Edits to a minibinder against a bacterial Fido domain-containing protein

The target is a Fido domain-containing protein from Bacteria.

Target sequence: MAGPIYTWAGRYRQVNVSKGSFHFAAAAQIPRLMAEFETGPLRKFTPCQFPSQDEVVRAIAVVHTELMLIHPFRDGNGRVGRLLAILMALQAGLPPLNFGGIAGRKRREYFAAIRAGMDRDYNPMERVFSAVIRRTLQIS

Starting binder sequence: MKKVSYERLKERLQSKEFKKLVADLFGGSSPVKFEVSEDSLKFRSKDSELEIEVDEKLRIKIHLFEKN

Predicted structure:
């Protein structure tokens, strides 16, 4: 259905999507949820210029998780989410984040971290981004 | 953590290194174009525009605009 004749870039999806038994936000709710995301967690955690790395990790984890739970586009949500996390890291004085370590079993951990956000438990995603930052600093 | 000024962030966002990173992230051959203006980052296609705005106070906003 999302073949080459569809224009992807920048539009919110008009169809519901799921991953396995997990259902992302209903398409009809996306404009409202994105507005609430922007005025809530995005405004709260940007500028991402907090004194401690723990606070930076928290800020990125909350914003990233909330965006991934909304899943506003038919495709590219991960890329947009990673770009936003990179921008927040740059605001905090970090190098651009390297996501190369999220593969295999770590990819399963990452998706579980997104699902934990449904209960406002961001600790799993904080662990994911702590590891991402650690990898980023090692190769930078 | 070290505070980053708006002007220094803009320099990094306009660098060849950052532009390559964005191109790699979006697949290198993506129809989405990337541009940096004085106060925003824009990702454009022929049919729509997605803007991630970073203002001079370093707040981030996300806008979706539909082109005719």
């Amino acid at each position: 259905m999302a073949g080459p004749i569809y224009t992807w870039a920048g539009r919110y999806r008009q169809v519901n999507v799921s991953k396995g038994s997990f259902h992302f936000a209903a398409a009809a709710q996306i404009p409202r949820l994105m507005a609430e995301f922007e005025t809530g967690p995005l405004r709260k955690f940007t500028p991402c210029q907090f004194p401690s790395q723990d606070e930076v990790v928290r800020a990125i984890a909350v914003v990233h998780t909330e965006l991934m739970l909304i899943h506003p586009f038919r495709d590219g949500n991960g890329r947009v989410g990673r770009l936003l996390a990179i921008l927040m890291a740059l605001q905090a004085g970090l190098p651009p984040l390297n996501f190369g370590g999220i593969a295999g079993r770590k990819r399963r951990e990452y998706f579980a971290a997104i699902r934990a956000g449904m209960d406002r438990d961001y600790n799993p995603m904080e662990r994911v981004f702590s590891a991402v930052i650690r990898r980023t600093l090692q190769i930078s | 953590m070290k505070k980053v000024s708006y002007e220094r962030l803009k320099e990094r966002l306009q660098s060849k290194e950052f532009k390559k990173l964005v191109a790699d992230l979006f697949g290198g051959s993506s129809p989405v174009k990337f541009e940096v203006s004085e106060d925003s980052l824009k990702f454009r296609s022929k049919d729509s525009e997605l803007e991630i705005e970073v203002d001079e106070k370093l707040r981030i906003k996300i806008h979706l605009f539909e082109k005719n």

All structures and binding outcomes described here come from computation, and none has been measured.

Variant 1. The interface after binder edits L21W and K61R is predicted to be about as stable as before. In helix 2, tryptophan extends the leucine's contact with target P96 to L97 and N98. In strand 4, however, arginine only grazes target E38, where lysine packed, and binder L25 loses target R79. Gains and losses may cancel. The starting sequence remains the working design, meaning the best so far.

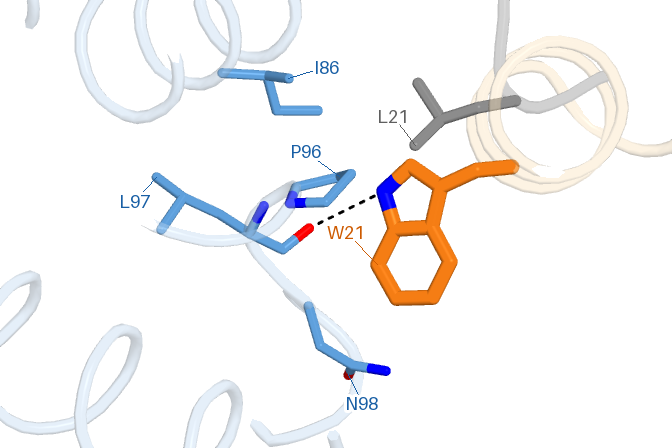
L21W beside target I86, P96, L97 and N98, with the old side chain gray, the new one orange and target residues blue. In every panel, a dashed line is a polar contact in that particular model; the text goes by what most predictions agree on, which may be fewer bonds.

Variant 2. Put simply, F43N with I52L is predicted to make the binder stick less tightly. The strand 2 phenylalanine packs against target L83, whereas the small, polar asparagine makes no lasting contact. In strand 3, L52 keeps target L83 and adds L87. Loss of the aromatic cover is a plausible cause, although the edits are not separated. Neither is kept.

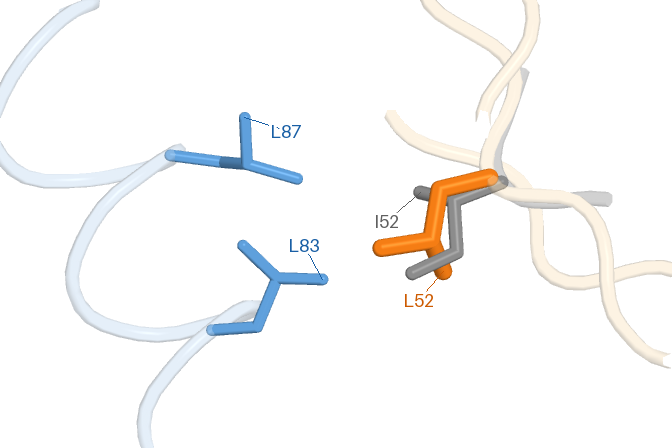
I52L beside target L83 and L87.

Variant 3. The F18N and L58Y mutant is expected to bind far less avidly than the working design. Previously, F18 in helix 2 rests on target L90, while L58 in strand 4 rests on target P47 and hydrogen-bonds through its backbone to Q91. The variant cannot be placed reliably on the target, so there are no new contacts to explain the loss. Both edits are dropped.

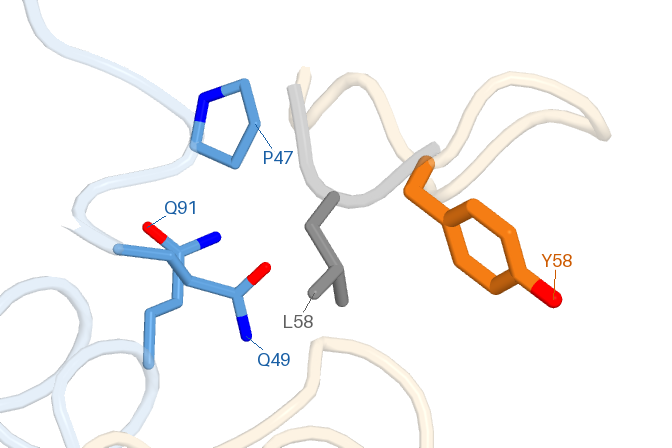
L58Y near target P47, Q49 and Q91, with the variant laid onto the earlier design's pose.

Variant 4. It seems from the prediction that G28S and E66K together favor binding. Both lie in loops. Position 28 has no lasting target contact before or after, and K66 loses the glutamate's faint touch on target R11. The contacts do not explain the gain. Both edits enter the working design.

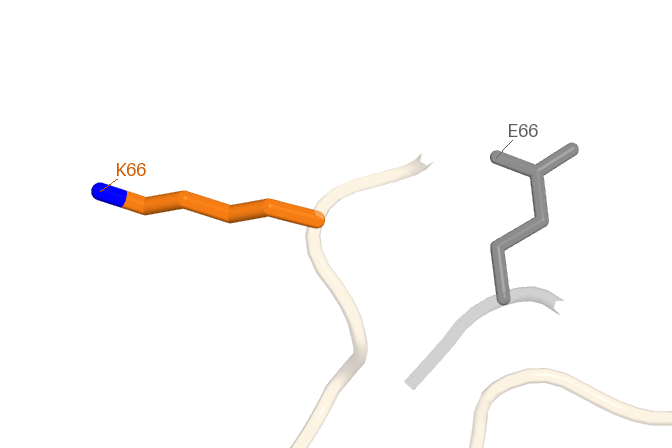
E66K, with the old binder laid onto the new pose and no target residue close enough to draw.

Variant 5. Judged against the working design, the V4E and L64F variant's predicted hold is far looser. In the N-terminal loop, E4 keeps the valine's contacts with target Q49 and Q91. In strand 4, F64 trades the leucine's packing on target Y12 for G10 and F73. Binder M1 loses its backbone hydrogen bond to target P51, and binder L13 loses target L87, which suggests a wider shift that either edit could cause. Neither is retained.

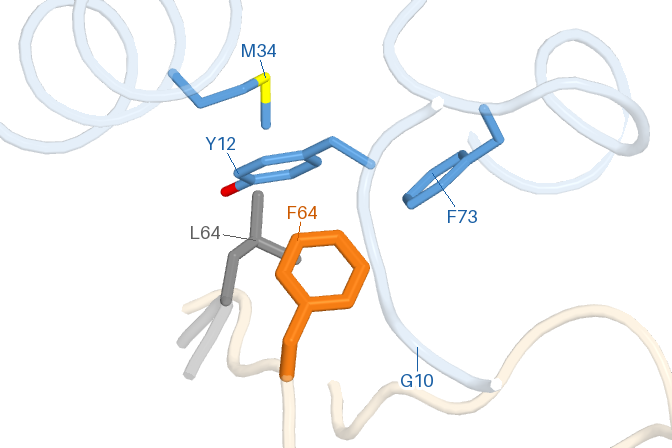
L64F beside target G10, Y12, M34 and F73.

Variant 6. The interface after D47E and E49G is predicted to be more stable. Loop residue D47 has no steady partner, but the longer glutamate forms a salt bridge with target R79, while also approaching the like-charged D75. In strand 3, G49 gives up packing on target R11 and just brushes W8 and G10. The salt bridge may account for the gain, although the glycine could also contribute. Both edits are carried forward.

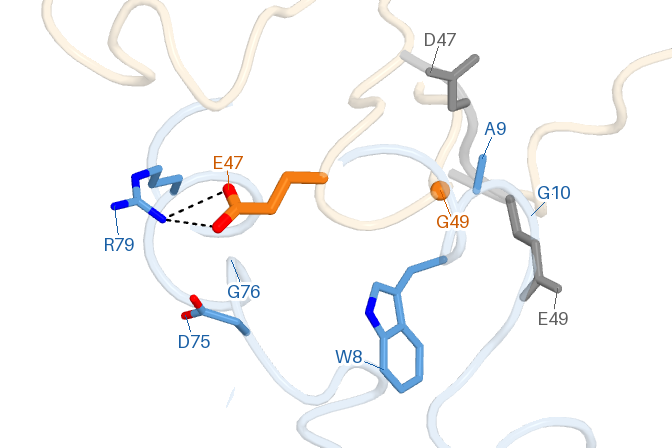
E49G and D47E near target W8, G10, D75 and R79, with the old binder laid onto the new pose.

Variant 7. In the model, V4N makes the binder stick less tightly. Valine packs on target Q91 and hydrogen-bonds through its backbone to Q49, and asparagine holds neither. Binder M1 also loses target P51 and S52. Since glutamate preserved the local contacts in variant 5, polarity alone is an unlikely explanation; asparagine may instead favor a different loop shape. V4 stays.

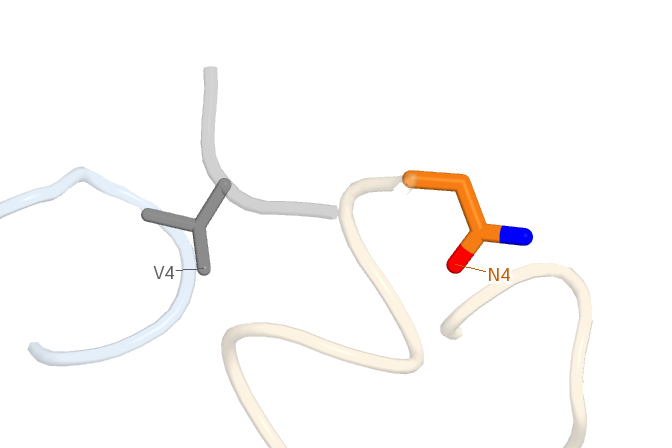
V4N, with the old binder laid onto the new pose and no target residue near enough to show.

Variant 8. The I52Y and L64I mutant is expected to bind far less avidly than the working design. Y52 extends the isoleucine's packing on target L83 to V80, L84 and L87, and hydrogen-bonds to the V80 backbone. I64 keeps target G10, Y12 and F73 but loses R11. Nearby, binder F43, S48 and I60 each lose packing, so the tyrosine's bulk or the isoleucine's branching may disturb the fit. Both edits are set aside.

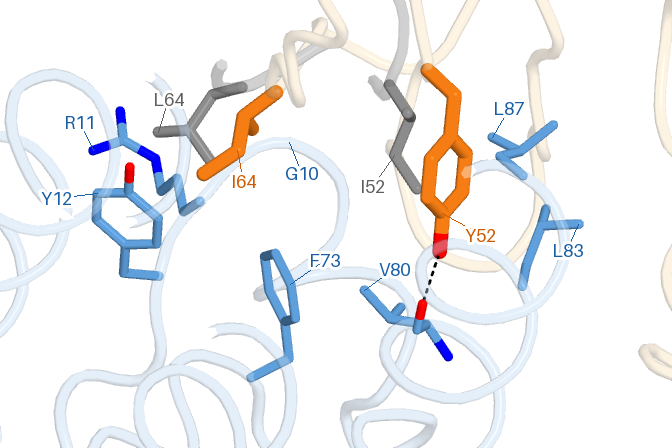
L64I and I52Y beside target G10, R11, Y12, F73, V80, L83 and L87.

Variant 9. K2L and F18D, when placed in the working design, are predicted to be unfavorable to binding. Loop position 2 only skims target Q91, A92 and G93 with either residue. D18 loses the phenylalanine's contact with target L90. A carboxylate is a poor partner for leucine, making this the likelier cause, though it is not isolated. Neither edit is kept.

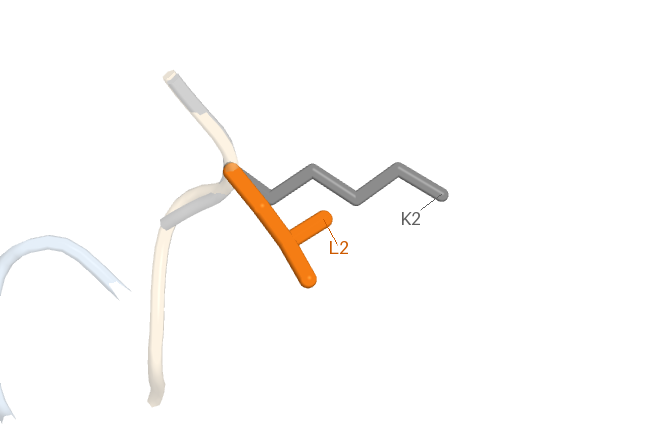
K2L, with no target residue close enough to draw.

Variant 10. Against the working design, the L58F variant's computed hold is looser. Phenylalanine keeps the packing on target P47 and the backbone hydrogen bond to Q91, and adds packing on Q49 and Q91. The contacts alone do not explain the loss, although a rigid ring may fit this site less comfortably than leucine. L58 stays.

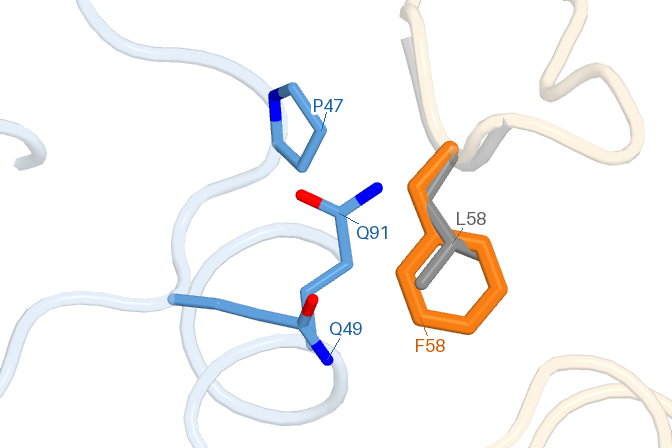
L58F beside target P47, Q49 and Q91.

Variant 11. The interface after M1Y is predicted to be about as stable as before. The terminal residue keeps its backbone hydrogen bond to target P51 and its packing on Q53 and L94. Tyrosine exchanges packing on target P51 and S52 for V56 and A92, and adds a hydrogen bond to Q53. The site appears to accept either large side chain, and the working design keeps M1.

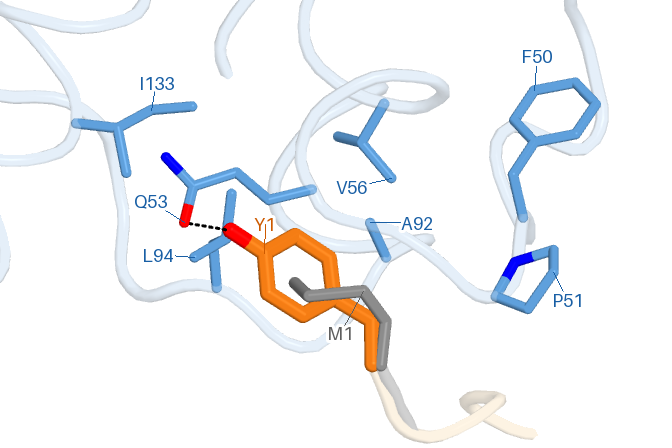
M1Y among target residues including P51, Q53, V56, A92 and L94.

Variant 12. Put simply, I60G with L64A is predicted to make the binder stick far less tightly. I60 packs on target L42, T46, L84 and Q91 and hydrogen-bonds through its backbone to T46, whereas glycine only grazes E38 and L42. A64 keeps target G10 and R11 but loses the aromatic Y12 and F73. Together the edits strip nonpolar bulk from strand 4, probably leaving gaps. Both are discarded.

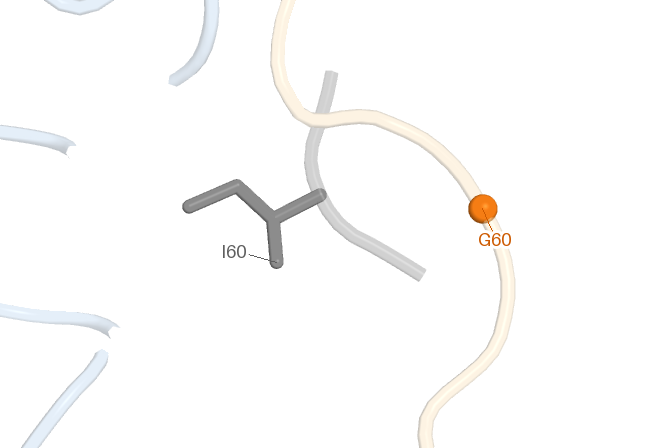
I60G, with the old binder laid onto the new pose and no target residue within drawing distance.

Variant 13. The L58K and F65S mutant is expected to bind less avidly than the working design. K58 retains the leucine's contacts with target P47 and Q91 and adds a hydrogen bond to Q49. In the loop after strand 4, S65 loses the backbone hydrogen bond that F65 makes with target G10. Either that loss or the new charge at position 58 could be responsible. Neither edit is adopted.

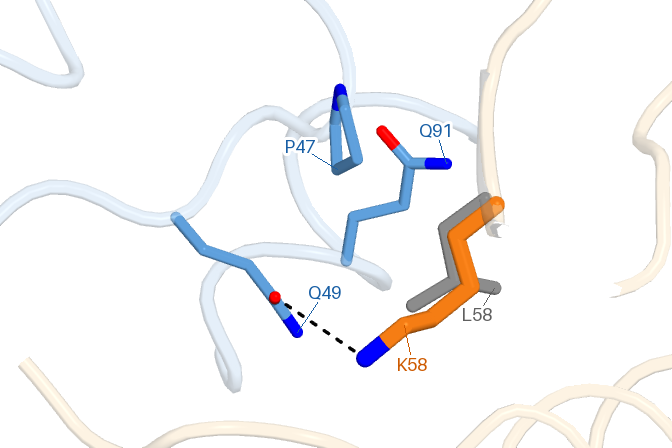
L58K beside target P47, Q49 and Q91.

Variant 14. It seems from the model that L58F with R59I is strongly unfavorable to binding. F58 again packs on target P47 and Q49. I59 removes a like-charge approach to target R43 but gives up the arginine's packing on P47, and binder I60 loses its backbone hydrogen bond to target T46. L58F alone costs less, so R59I appears to add to the loss, perhaps by unsettling strand 4. Both are dropped.

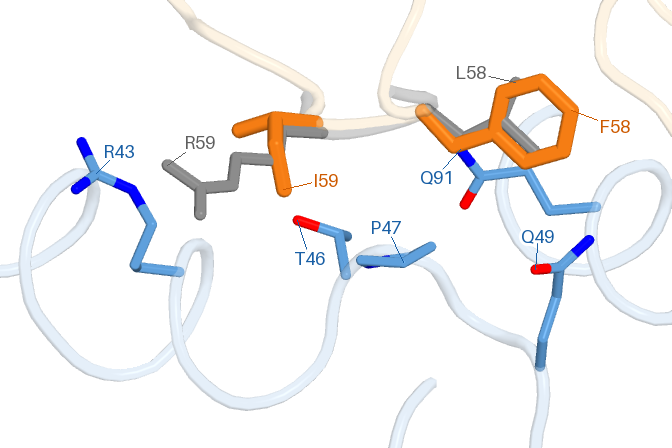
L58F and R59I beside target R43, T46, P47, Q49 and Q91.

Variant 15. Judged against the working design, the L25F and L58V variant's predicted hold is far looser. Beforehand, L25 in helix 2 packs on target R82 and L83, and L58 contacts target P47 and Q91. One side chain grows and the other shortens, but no dependable binding arrangement emerges to show which change matters. Both leucines stay.

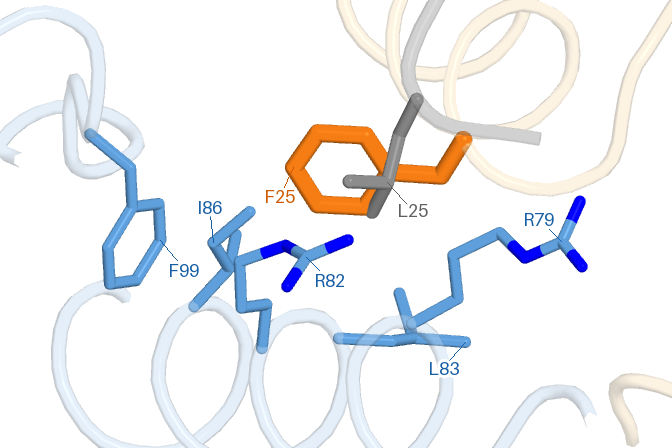
L25F near target R79, R82, L83, I86 and F99.

Variant 16. The interface after S48V and I62L is predicted to be more stable. Loop residue S48 packs on target F73, and valine reaches V80 as well, placing a nonpolar group against a nonpolar patch. In strand 4, L62 keeps the isoleucine's packing on target L42 but lacks its backbone hydrogen bond to E38. The valine offers the more evident explanation, though neither edit is tested alone. Both join the working design.

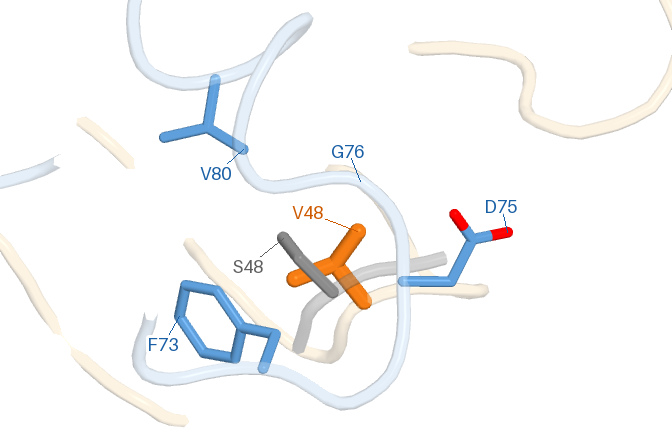
S48V beside target F73, D75, G76 and V80.

Variant 17. In the model, L21Q makes the binder stick less tightly. Glutamine still packs on target P96 and adds a hydrogen bond to the L97 backbone, while binder L13 and L64 lose target L87 and R11, respectively. With tryptophan tolerated in variant 1, this position may need hydrophobic character more than a particular size. L21 stays.

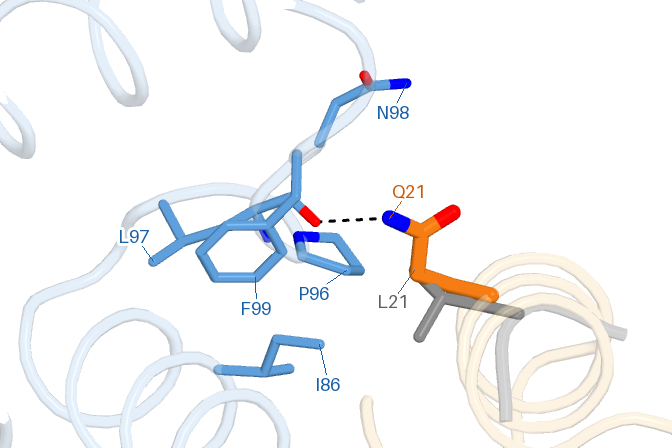
L21Q beside target I86, P96, L97, N98 and F99.

Variant 18. The F26R and L62V mutant is expected to bind less avidly than the working design. F26 in helix 2 packs on target R79 and L83 and hydrogen-bonds through its backbone to R79. Arginine only brushes target R79 and R82, whose charge may repel it. The shorter V62 loses firm packing on target L42. New contacts with target G3 and P4 evidently do not compensate, and neither edit is kept.

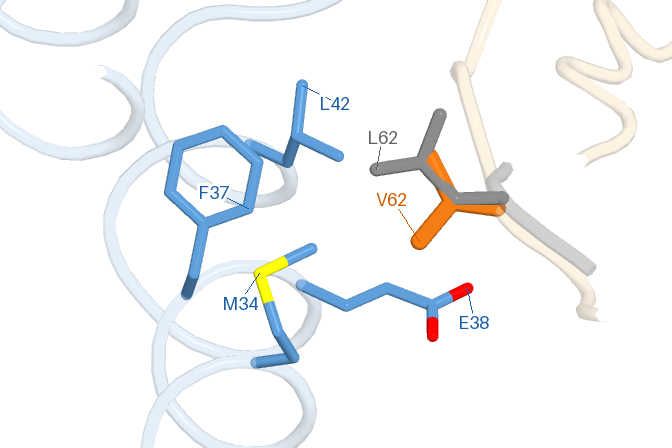
L62V near target M34, F37, E38 and L42.

Variant 19. L50F, when placed in the working design, is predicted to favor binding. In strand 3, phenylalanine keeps the leucine's packing on target F73 and V80 and extends it to L83. Binder F18, L25 and F26 gain packing on target I86, R79 and V80, respectively, and binder E47 no longer sits close to target D75, although binder L62 loses target L42. The ring plausibly fills the hydrophobic patch better and helps seat helix 2. The edit is retained.

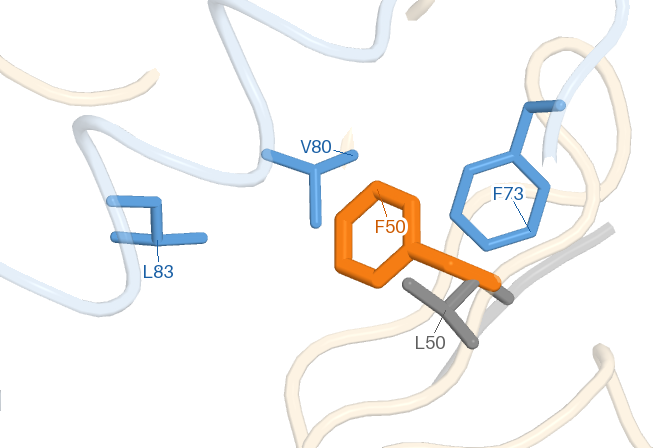
L50F beside target F73, V80 and L83.

Variant 19 is the best design overall. It carries G28S, D47E, S48V, E49G, L50F, I62L and E66K, has a confidently modelled interface, and is predicted to bind far better than the starting sequence.

Final binder sequence: MKKVSYERLKERLQSKEFKKLVADLFGSSSPVKFEVSEDSLKFRSKEVGFEIEVDEKLRIKLHLFKKN

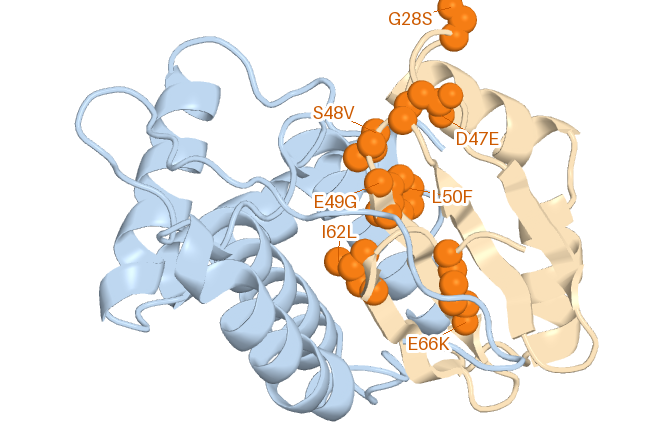
The final complex, with the target pale blue, the binder pale orange and side chains that differ from the start as orange spheres.

The predictions favor a binder that covers the target's hydrophobic surface at F73, V80, L83, L84, I86, L87 and L90. Binder F18, F26, F43 and F50 supply aromatic rings there, supported by aliphatic L9, L13, L25, V48 and I52. Phenylalanine at position 50 is the clearest single gain. Binder position 21 favors a hydrophobic side chain against target P96. Glutamate at binder position 47 may help near target R79, although its salt bridge is not a steady feature of the final model.

Along strand 4, the predictions favor full-sized aliphatic side chains at binder L58, I60, L62 and L64, with backbone hydrogen bonds to target Q91, T46 and E38. At the N-terminus, they favor binder V4 and either methionine or tyrosine at position 1, preserving the backbone bonds to target Q49 and P51.

The single edits to avoid are V4N, L21Q and L58F. Paired edits also argue, with less certainty, against polar or charged residues at binder positions 18, 26 and 43, tyrosine at 52, isoleucine at 59, smaller residues at 60 and 62, and replacement of L64. Added contacts alone do not assure a predicted gain, which appears more likely when a side chain extends nonpolar packing while leaving most of the surrounding fit intact.